The target was [ribosomal protein bS18]-alanine N-acetyltransferase from Pseudomonadota, an enzyme that acetylates the amino terminus of a ribosomal protein. The site spanned several strands, neighboring loops and part of a helix, mixing nonpolar patches with charged side chains.

Target sequence: MRIDDIEQIMVIENSVYPHPWTRGNFLDSLYSRYETAVLRDTTYDVMGYYLVMLAVDEAHLLNITVRRDLHGKGYGRLLLDNMVAMARDKAMSSVLLEVRPSNARALAIYEHYGFSRIGQRKGYYPADGNTREDAIVMRLPI

The binder was an antibody Fv, numbered here sequentially along each chain.

Starting design: VH: DVQLQESGPSLVKPSQTLSLTCSVTGDSIRPGYWSWIRKFPGNRLEYMGYVLFDGRIDYNPSLKSRISITRDTSKNQYYLDLNSVTTEDTATYYCANNNTGYWGQGTLVTVSA VL: DIVLTQSPATLSVTPGNSVSLSCRASQSILNFLHWYQQKSHESPRLLIKAASTLLSGIPSRFSGSGSGTDFTLSINSVETEDFGMYFCQQGESLVRTFGGGTKLEIK

Here is the predicted structure of the unmutated complex.
């Protein structure tokens, strides 16, 4: 992922999420040297992306996104496979993620991939009207 | 390399708020898990919590909403507020960056009348 | 919370001898156990992650073993710079917890 990708990434991020990351969040991630990847088509347009923070033996999947019109075509699996391969190469022992309980689609995808629920973080996510939403915490041993 | 330095009062009275600052210096402006850990007399360590750059937080439930961790990226600082302290909150407080595994030197805070 | 019990509380050793430090978990934590060293007046330093993976820059005389509930940190031929406190930490549960520590001191 490069700074030049961020314009296309912001279009995708804003179209997919009710609570998207800001441009500043993506810039901060690049300056922090997080592990990132971008999935591109044959014209080099962005199809999807991920951002991972490594912490000790854990790979924290902070954001994984596929362009909305490309959902249900196996691209999410392709990004997950790439991310797991990267995490193993970096000597991580597991992948962790958080997901909103309201995101039933993502929960199903992660469970089918092999993630297990390990707990909940209360008020983890910002939500509408200055409220907060809990997070389901999931782990994939690798 | 990233360096972390804790600062704040060394003495706090019971029922007051303990407020500490972690100053981050070094070669990068990096968001990450900005965390606090404390070591009690007798060498017991307790993980207190963190804040992430996008508004995510995670606090140890044992602190029962007494804890607030915030940050100011323009100053490369993050903060711990622990409300309603008692003598049981006497400890050495460390700031830490989970990405790098680096801890600050720690600051002893005594809670005493 | 997962309780980590470290033994012994204090271990006196003559430099050049080998030692083993024990960490026992109250329930299985798979291999999600980490070892830290803290010397006097220093910050804690991560030595071993995931039970047995030695961090870069850590001397090869340090090693870790175990899985499930029983874990061991071994130091082959203790050197004078190794004296200090050793803590285990589990990363299996959301509430991360530490052991009570083992003090390694000169005999």
């Amino acid at each position: 992922m490069r700074i030049d990708d961020i314009e296309q990434i912001m279009v995708i991020e804003n179209s997919v999420y009710p609570h998207p990351w800001t441009r500043g969040n993506f810039l901060d991630s690049l300056y922090s040297r997080y592990e990132t990847a971008v999935l591109r088509d044959t014209t080099y347009d962005v199809m999807g992306y991920y951002l991972v923070m490594l912490a000790v033996d854990e790979a924290h999947l902070l954001n994984i996104t596929v362009r909305r019109d490309l959902h249900g075509k196996g691209y999410g699996r392709l990004l997950l496979d790439n991310m797991v391969a990267m995490a193993r190469d970096k000597a991580m022992s597991s992948v962790l993620l958080e997901v909103r309980p309201s995101n039933a689609r993502a929960l199903a995808i992660y469970e089918h991939y092999g993630f297990s629920r390990i707990g909940q973080r209360k008020g983890y996510y910002p939500a509408d009207g200055n409220t907060r939403e809990d997070a389901i915490v999931m782990r994939l041993p690798i | 390399d990233v360096q972390l330095q804790e600062s704040g009062p060394s003495l706090v009275k019971p029922s007051q708020t303990l407020s500490l600052t972690c100053s981050v210096t070094g070669d990068s402006i990096r968001p990450g898990y900005w965390s606090w850990i404390r070591k009690f007399p007798g060498n017991r360590l307790e993980y207190m919590g963190y804040v992430l750059f996008d508004g995510r937080i995670d606090y140890n439930p044992s602190l029962k909403s007494r804890i607030s961790i915030t940050r100011d990226t323009s100053k490369n600082q993050y903060y711990l507020d622990l409300n309603s302290v008692t003598t049981e909150d006497t400890a050495t407080y460390y700031c830490a960056n989970n990405n790098t595994g680096y801890w600050g030197q720690g600051t002893l805070v005594t809670v005493s009348a | 919370d997962i309780v980590l019990t470290q033994s012994p509380a204090t271990l006196s050793v003559t430099p050049g001898n080998s030692v083993s430090l024990s960490c026992r978990a109250s329930q299985s934590i798979l291999n999600f156990l980490h070892w830290y060293q803290q010397k006097s007046h220093e910050s804690p330093r991560l030595l071993i992650k995931a039970a047995s993976t030695l961090l870069s820059g850590i001397p090869s005389r340090f090693s870790g073993s175990g899985s499930g509930t029983d874990f061991t940190l071994s130091i082959n031929s203790v050197e004078t710079e190794d004296f200090g406190m050793y803590f285990c930490q589990q990363g299996e549960s959301l509430v991360r917890t530490f052991g009570g520590g083992t003090k390694l001191e000169i005999k």

All structures and binding outcomes below were predicted from computer models of the interface, and none was measured. Each variant was made from, and compared with, the best design so far: the working design.

## Variant 1: heavy-chain Y33F

Heavy-chain Y33F left predicted binding unchanged. The CDR-H1 tyrosine had rested against target M53 and hydrogen-bonded to H60. Phenylalanine, lacking the hydroxyl, lost that bond but touched both residues and target A55. A few contacts elsewhere also disappeared. The hydroxyl seemed dispensable, though tyrosine stayed.

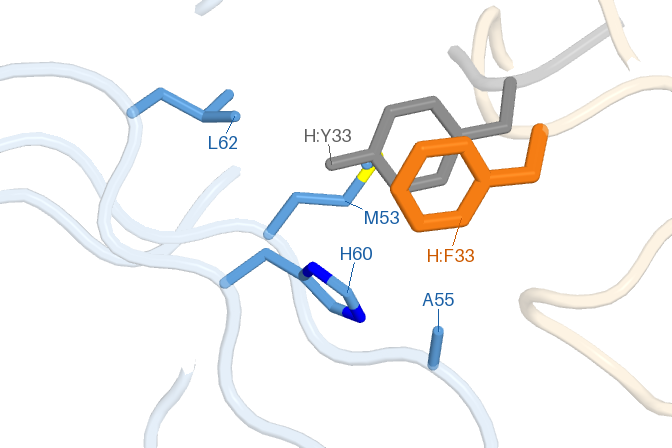
Heavy-chain Y33F near target M53, A55 and H60, with the old side chain gray, the new one orange and target residues blue. Each close-up shows one of several predicted models, with close polar atoms joined by dashes; the discussion ignores those that don't recur across predictions.

## Variant 2: light-chain S93V

Light-chain S93V sharply reduced predicted binding. The CDR-L3 serine had only grazed target R139, and the valine variant could not be placed reliably on the target. A branched side chain may have disturbed the loop, but the contacts did not explain the loss.

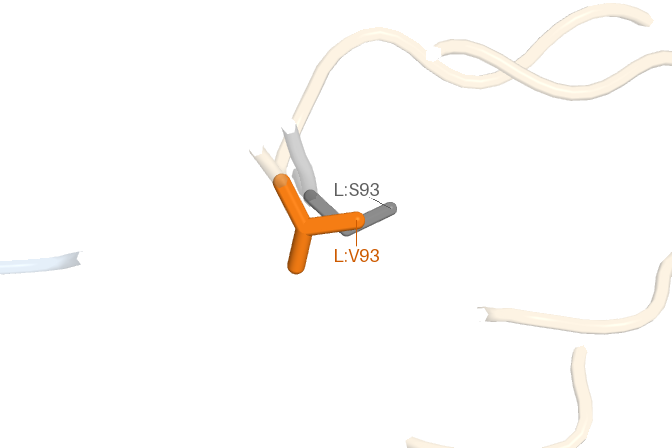
Light-chain S93V, with no target residue near enough to show.

## Variant 3: light-chain L94I

With light-chain L94I, predicted binding held steady. Isoleucine preserved this CDR-L3 position's contacts with target I118, G119, Q120 and V137, and added R121. The two similarly sized nonpolar side chains appeared interchangeable, and leucine remained.

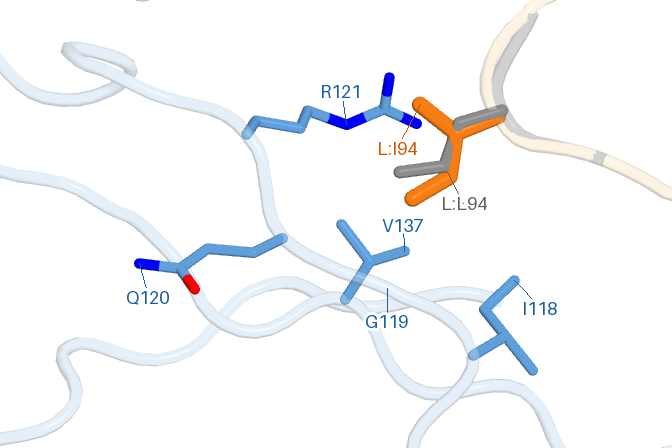
Light-chain L94I beside target I118, G119, Q120, R121 and V137.

## Variant 4: light-chain N31T

Light-chain N31T scored about level with the working design and was set aside. The CDR-L1 asparagine had brushed target S93, while threonine made no lasting contact. There was probably little to lose.

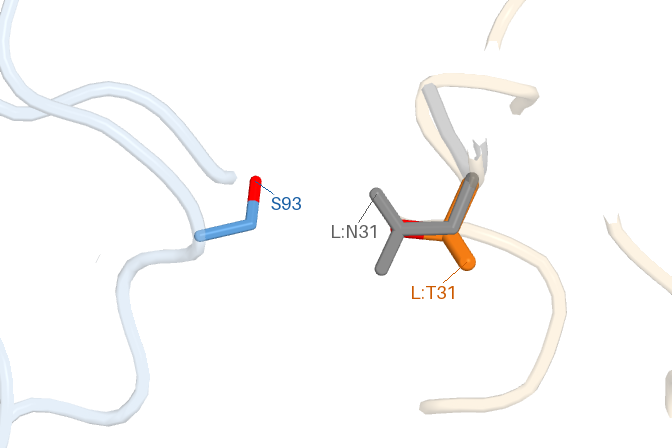
Light-chain N31T near target S93.

## Variant 5: light-chain L94R

The light-chain L94R variant was expected to be a weaker binder. Of leucine's target partners, arginine retained only G119, and light-chain G91 and E92 lost their backbone hydrogen bonds to target R139. New contacts elsewhere did not compensate. A long, charged side chain apparently fitted this patch less well than leucine or isoleucine.

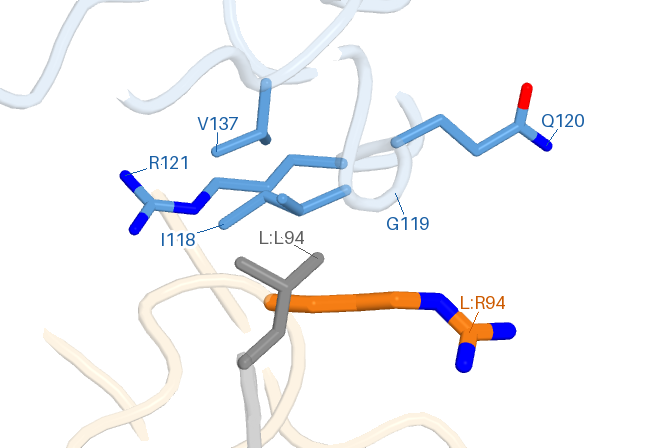
Light-chain L94R beside target I118, G119, Q120, R121 and V137.

## Variant 6: light-chain F32N

Light-chain F32N was far inferior by the score. The CDR-L1 phenylalanine had lain against target S93, S94 and R139; with asparagine, no dependable bound arrangement emerged. The small polar amide probably could not replace the ring's broad packing surface.

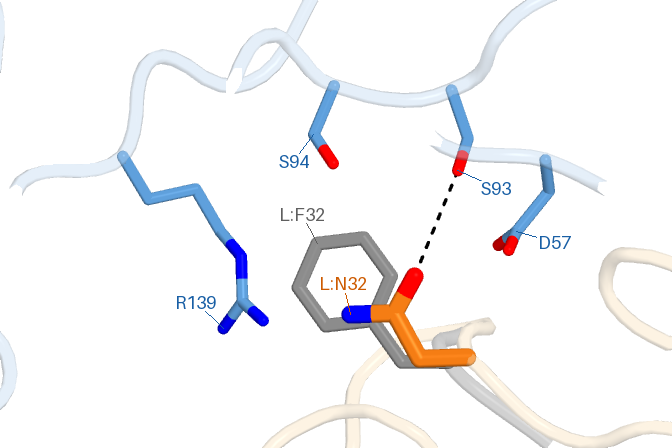
Light-chain F32N with target D57, S93, S94 and R139.

## Variant 7: light-chain F32Y

Light-chain F32Y improved predicted binding and entered the working design. Tyrosine covered target S93, S94 and R139, just as phenylalanine had, so the contacts alone did not explain the gain. Its hydroxyl may have suited these polar surroundings while its ring preserved the packing.

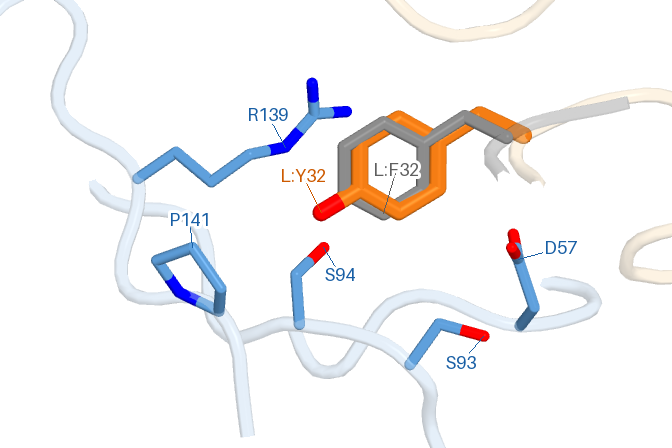
Light-chain F32Y among target D57, S93, S94, R139 and P141.

## Variant 8: heavy-chain R30S

Predicted binding was unchanged by heavy-chain R30S. In the working design, this CDR-H1 arginine formed a salt bridge with target D28 and leaned on target Y31; serine merely skimmed target S32. Arginine stayed, but its salt bridge seemed to add little, as often happens when water competes for the charges.

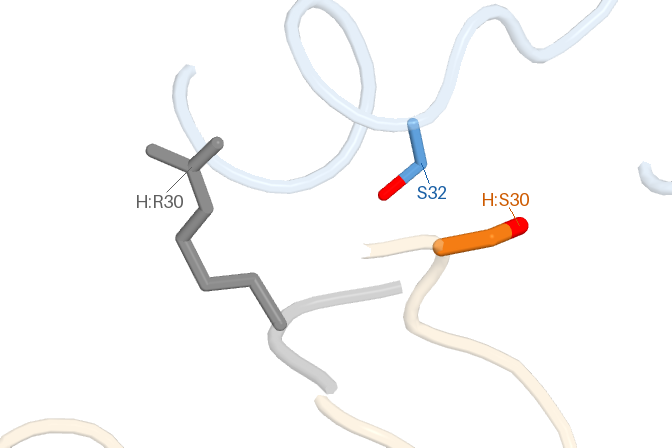
Heavy-chain R30S near target S32, with the old binder superimposed on the new pose.

## Variant 9: light-chain H34Y

Light-chain H34Y reduced predicted binding. Like the CDR-L1 histidine, tyrosine touched target V56 and D57, and it even added a hydrogen bond to D57. However, light-chain A50 lost contact with target D57, and heavy-chain F53 with target Y34. The larger ring may have nudged the interface out of place.

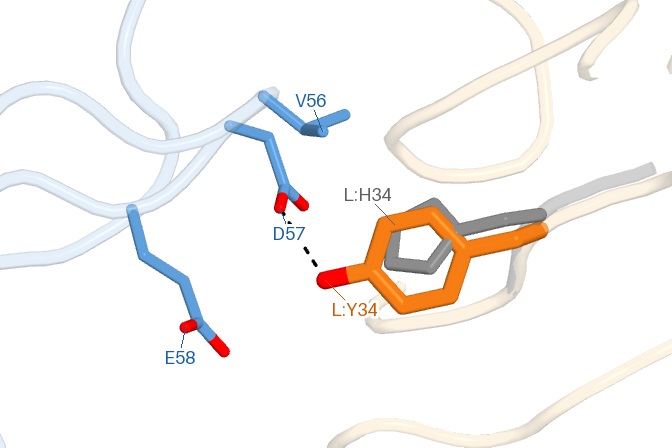
Light-chain H34Y beside target V56, D57 and E58.

## Variant 10: light-chain N31S

Light-chain N31S made no appreciable difference to predicted binding and was not kept. Serine, like threonine earlier, gave up asparagine's faint contact with target S93, again suggesting a peripheral position.

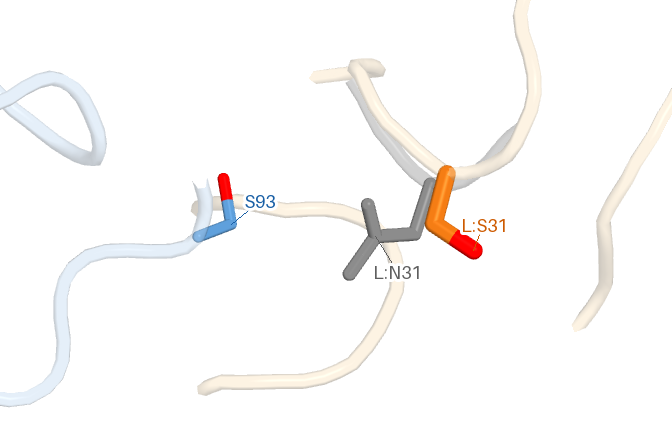
Light-chain N31S near target S93.

## Variant 11: heavy-chain P31T

Heavy-chain P31T was superior by the score and was carried forward. The CDR-H1 proline had only glancing contact with target D28, S32 and Y34, whereas threonine settled against them. Heavy-chain D27 gained a salt bridge to target R33, and heavy-chain Y50 a hydrogen bond to target R121, although heavy-chain R56 lost its salt bridge to target E98. Removing proline's rigid ring may have let the loop fit more closely.

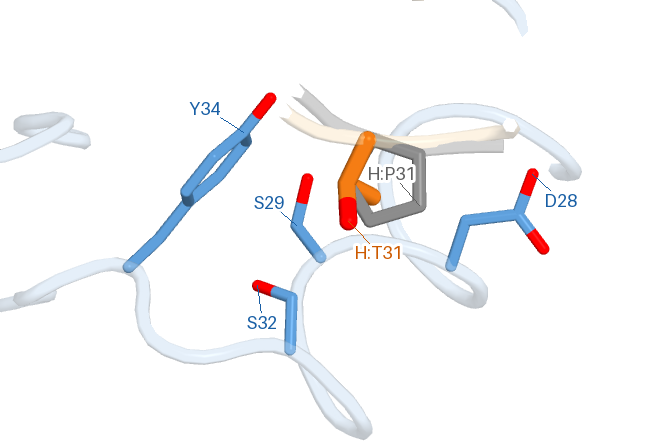
Heavy-chain P31T with target D28, S29, S32 and Y34.

## Variant 12: heavy-chain Y33L

Heavy-chain Y33L left predicted binding about the same, so tyrosine stayed. Leucine held on to target M53 but gave up both the packing and the hydrogen bond with H60. Nonpolar contact with the methionine seemed sufficient, even without a ring.

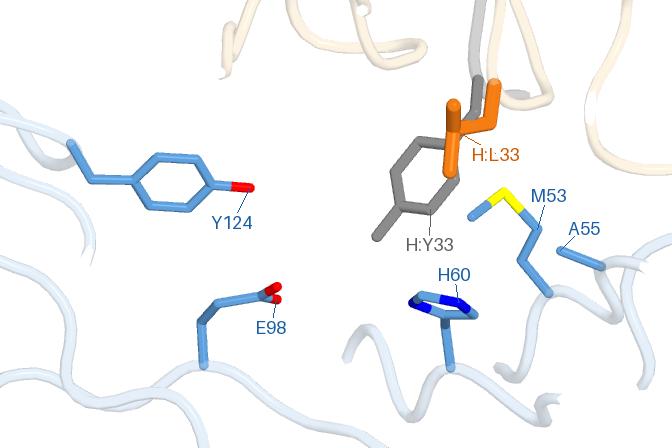
Heavy-chain Y33L near target M53, A55 and H60.

## Variant 13: heavy-chain D54M

Heavy-chain D54M was expected to give a stronger binder and joined the working design. The CDR-H2 aspartate had no consistent partner, but methionine reached target W21 and N25. Its flexible, nonpolar side chain likely suited the tryptophan ring better than a short, charged one. The gain came despite light-chain L94 losing contact with target I118.

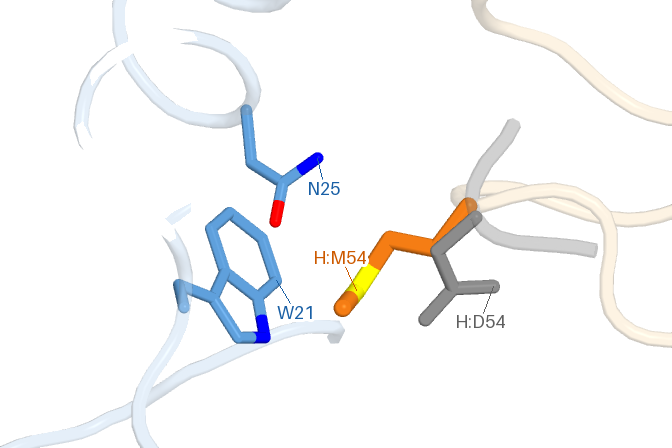
Heavy-chain D54M beside target W21 and N25.

## Variant 14: light-chain Y32D

Light-chain Y32D greatly reduced predicted binding. Aspartate formed a salt bridge with target R139, but surrendered the ring's packing on target S93, S94 and R139 and brought negative charge near target D57 and E58. The backbone hydrogen bonds from light-chain G91 and E92 to target R139 also vanished. Lost packing, as suspected for asparagine, probably combined with repulsion to outweigh the new bridge.

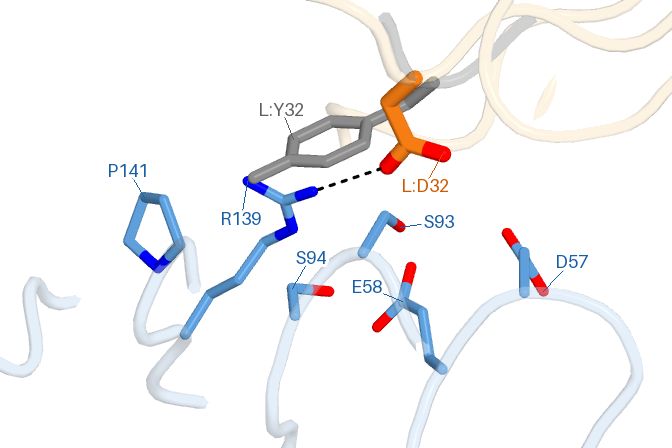
Light-chain Y32D among target D57, E58, S93, S94 and R139.

## Variant 15: heavy-chain Y33F

Heavy-chain Y33F, repeated in the updated working design, again left predicted binding unchanged. By now tyrosine touched target M53 and A55 and had no hydrogen bond to lose. Phenylalanine kept only the M53 contact and was not adopted.

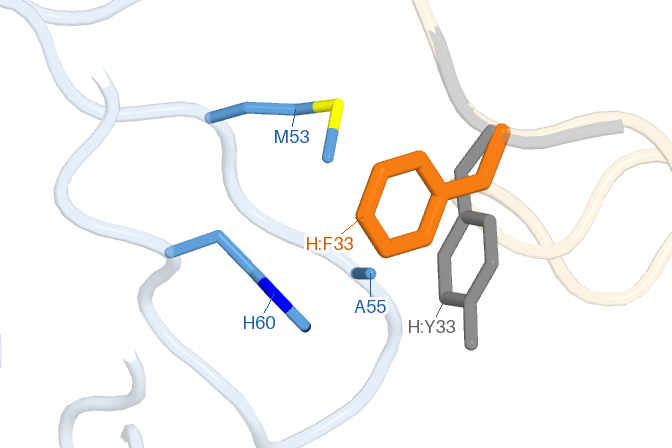
Heavy-chain Y33F with target M53, A55 and H60.

## Variant 16: heavy-chain Y33L

A repeat of heavy-chain Y33L was also neutral by the score, leaving tyrosine in place. Leucine lost target A55 but retained M53, the contact shared by every side chain tried here.

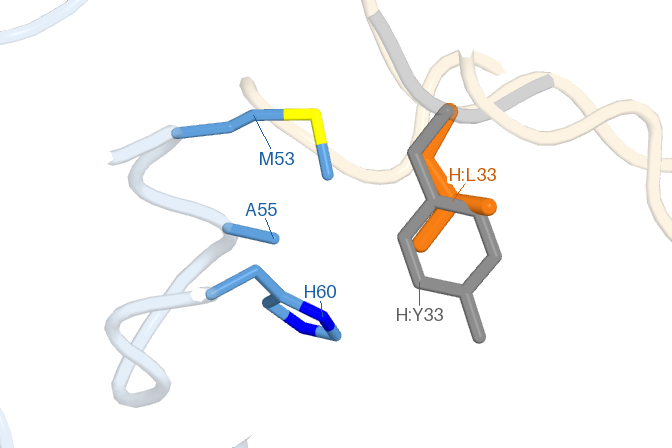
Heavy-chain Y33L with target M53, A55 and H60.

## The resulting design

The best design combined light-chain F32Y with heavy-chain P31T and D54M. It was predicted to bind far better than the starting design, with a confidently modeled interface.

Final design: VH: DVQLQESGPSLVKPSQTLSLTCSVTGDSIRTGYWSWIRKFPGNRLEYMGYVLFMGRIDYNPSLKSRISITRDTSKNQYYLDLNSVTTEDTATYYCANNNTGYWGQGTLVTVSA VL: DIVLTQSPATLSVTPGNSVSLSCRASQSILNYLHWYQQKSHESPRLLIKAASTLLSGIPSRFSGSGSGTDFTLSINSVETEDFGMYFCQQGESLVRTFGGGTKLEIK

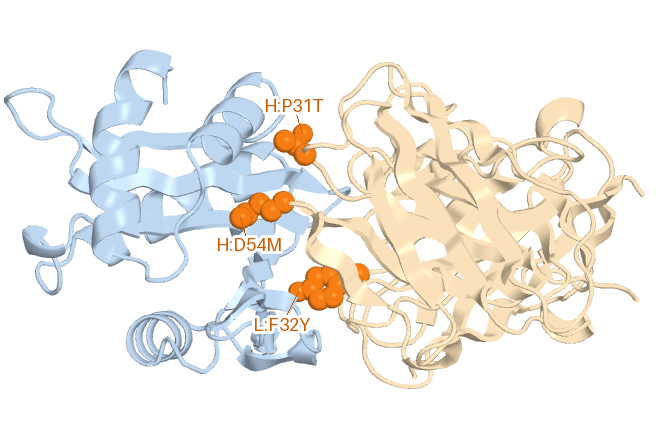
The whole final complex, with the target pale blue, the binder pale orange and the mutated side chains as orange spheres.

## What this target wants from a binder

On the light chain, the predictions favored an aromatic ring at position 32, preferably tyrosine, against target S93, S94 and R139. They also favored leucine or isoleucine at light-chain 94, beside target G119, Q120 and V137.

On the heavy chain, they favored threonine over proline at position 31, facing target D28, S32 and Y34, and methionine over aspartate at position 54, reaching target W21 and N25. Heavy-chain 33 accepted tyrosine, phenylalanine or leucine against target M53, while heavy-chain 30 and light-chain 31 tolerated small polar replacements.

The changes to avoid, by these predictions, all lay on the light chain: a small polar or acidic residue at 32, a bulky tyrosine for histidine at 34, valine for serine at 93, and arginine at 94. Overall, the models favored close, well-matched packing over an extra hydrogen bond or salt bridge gained at its expense.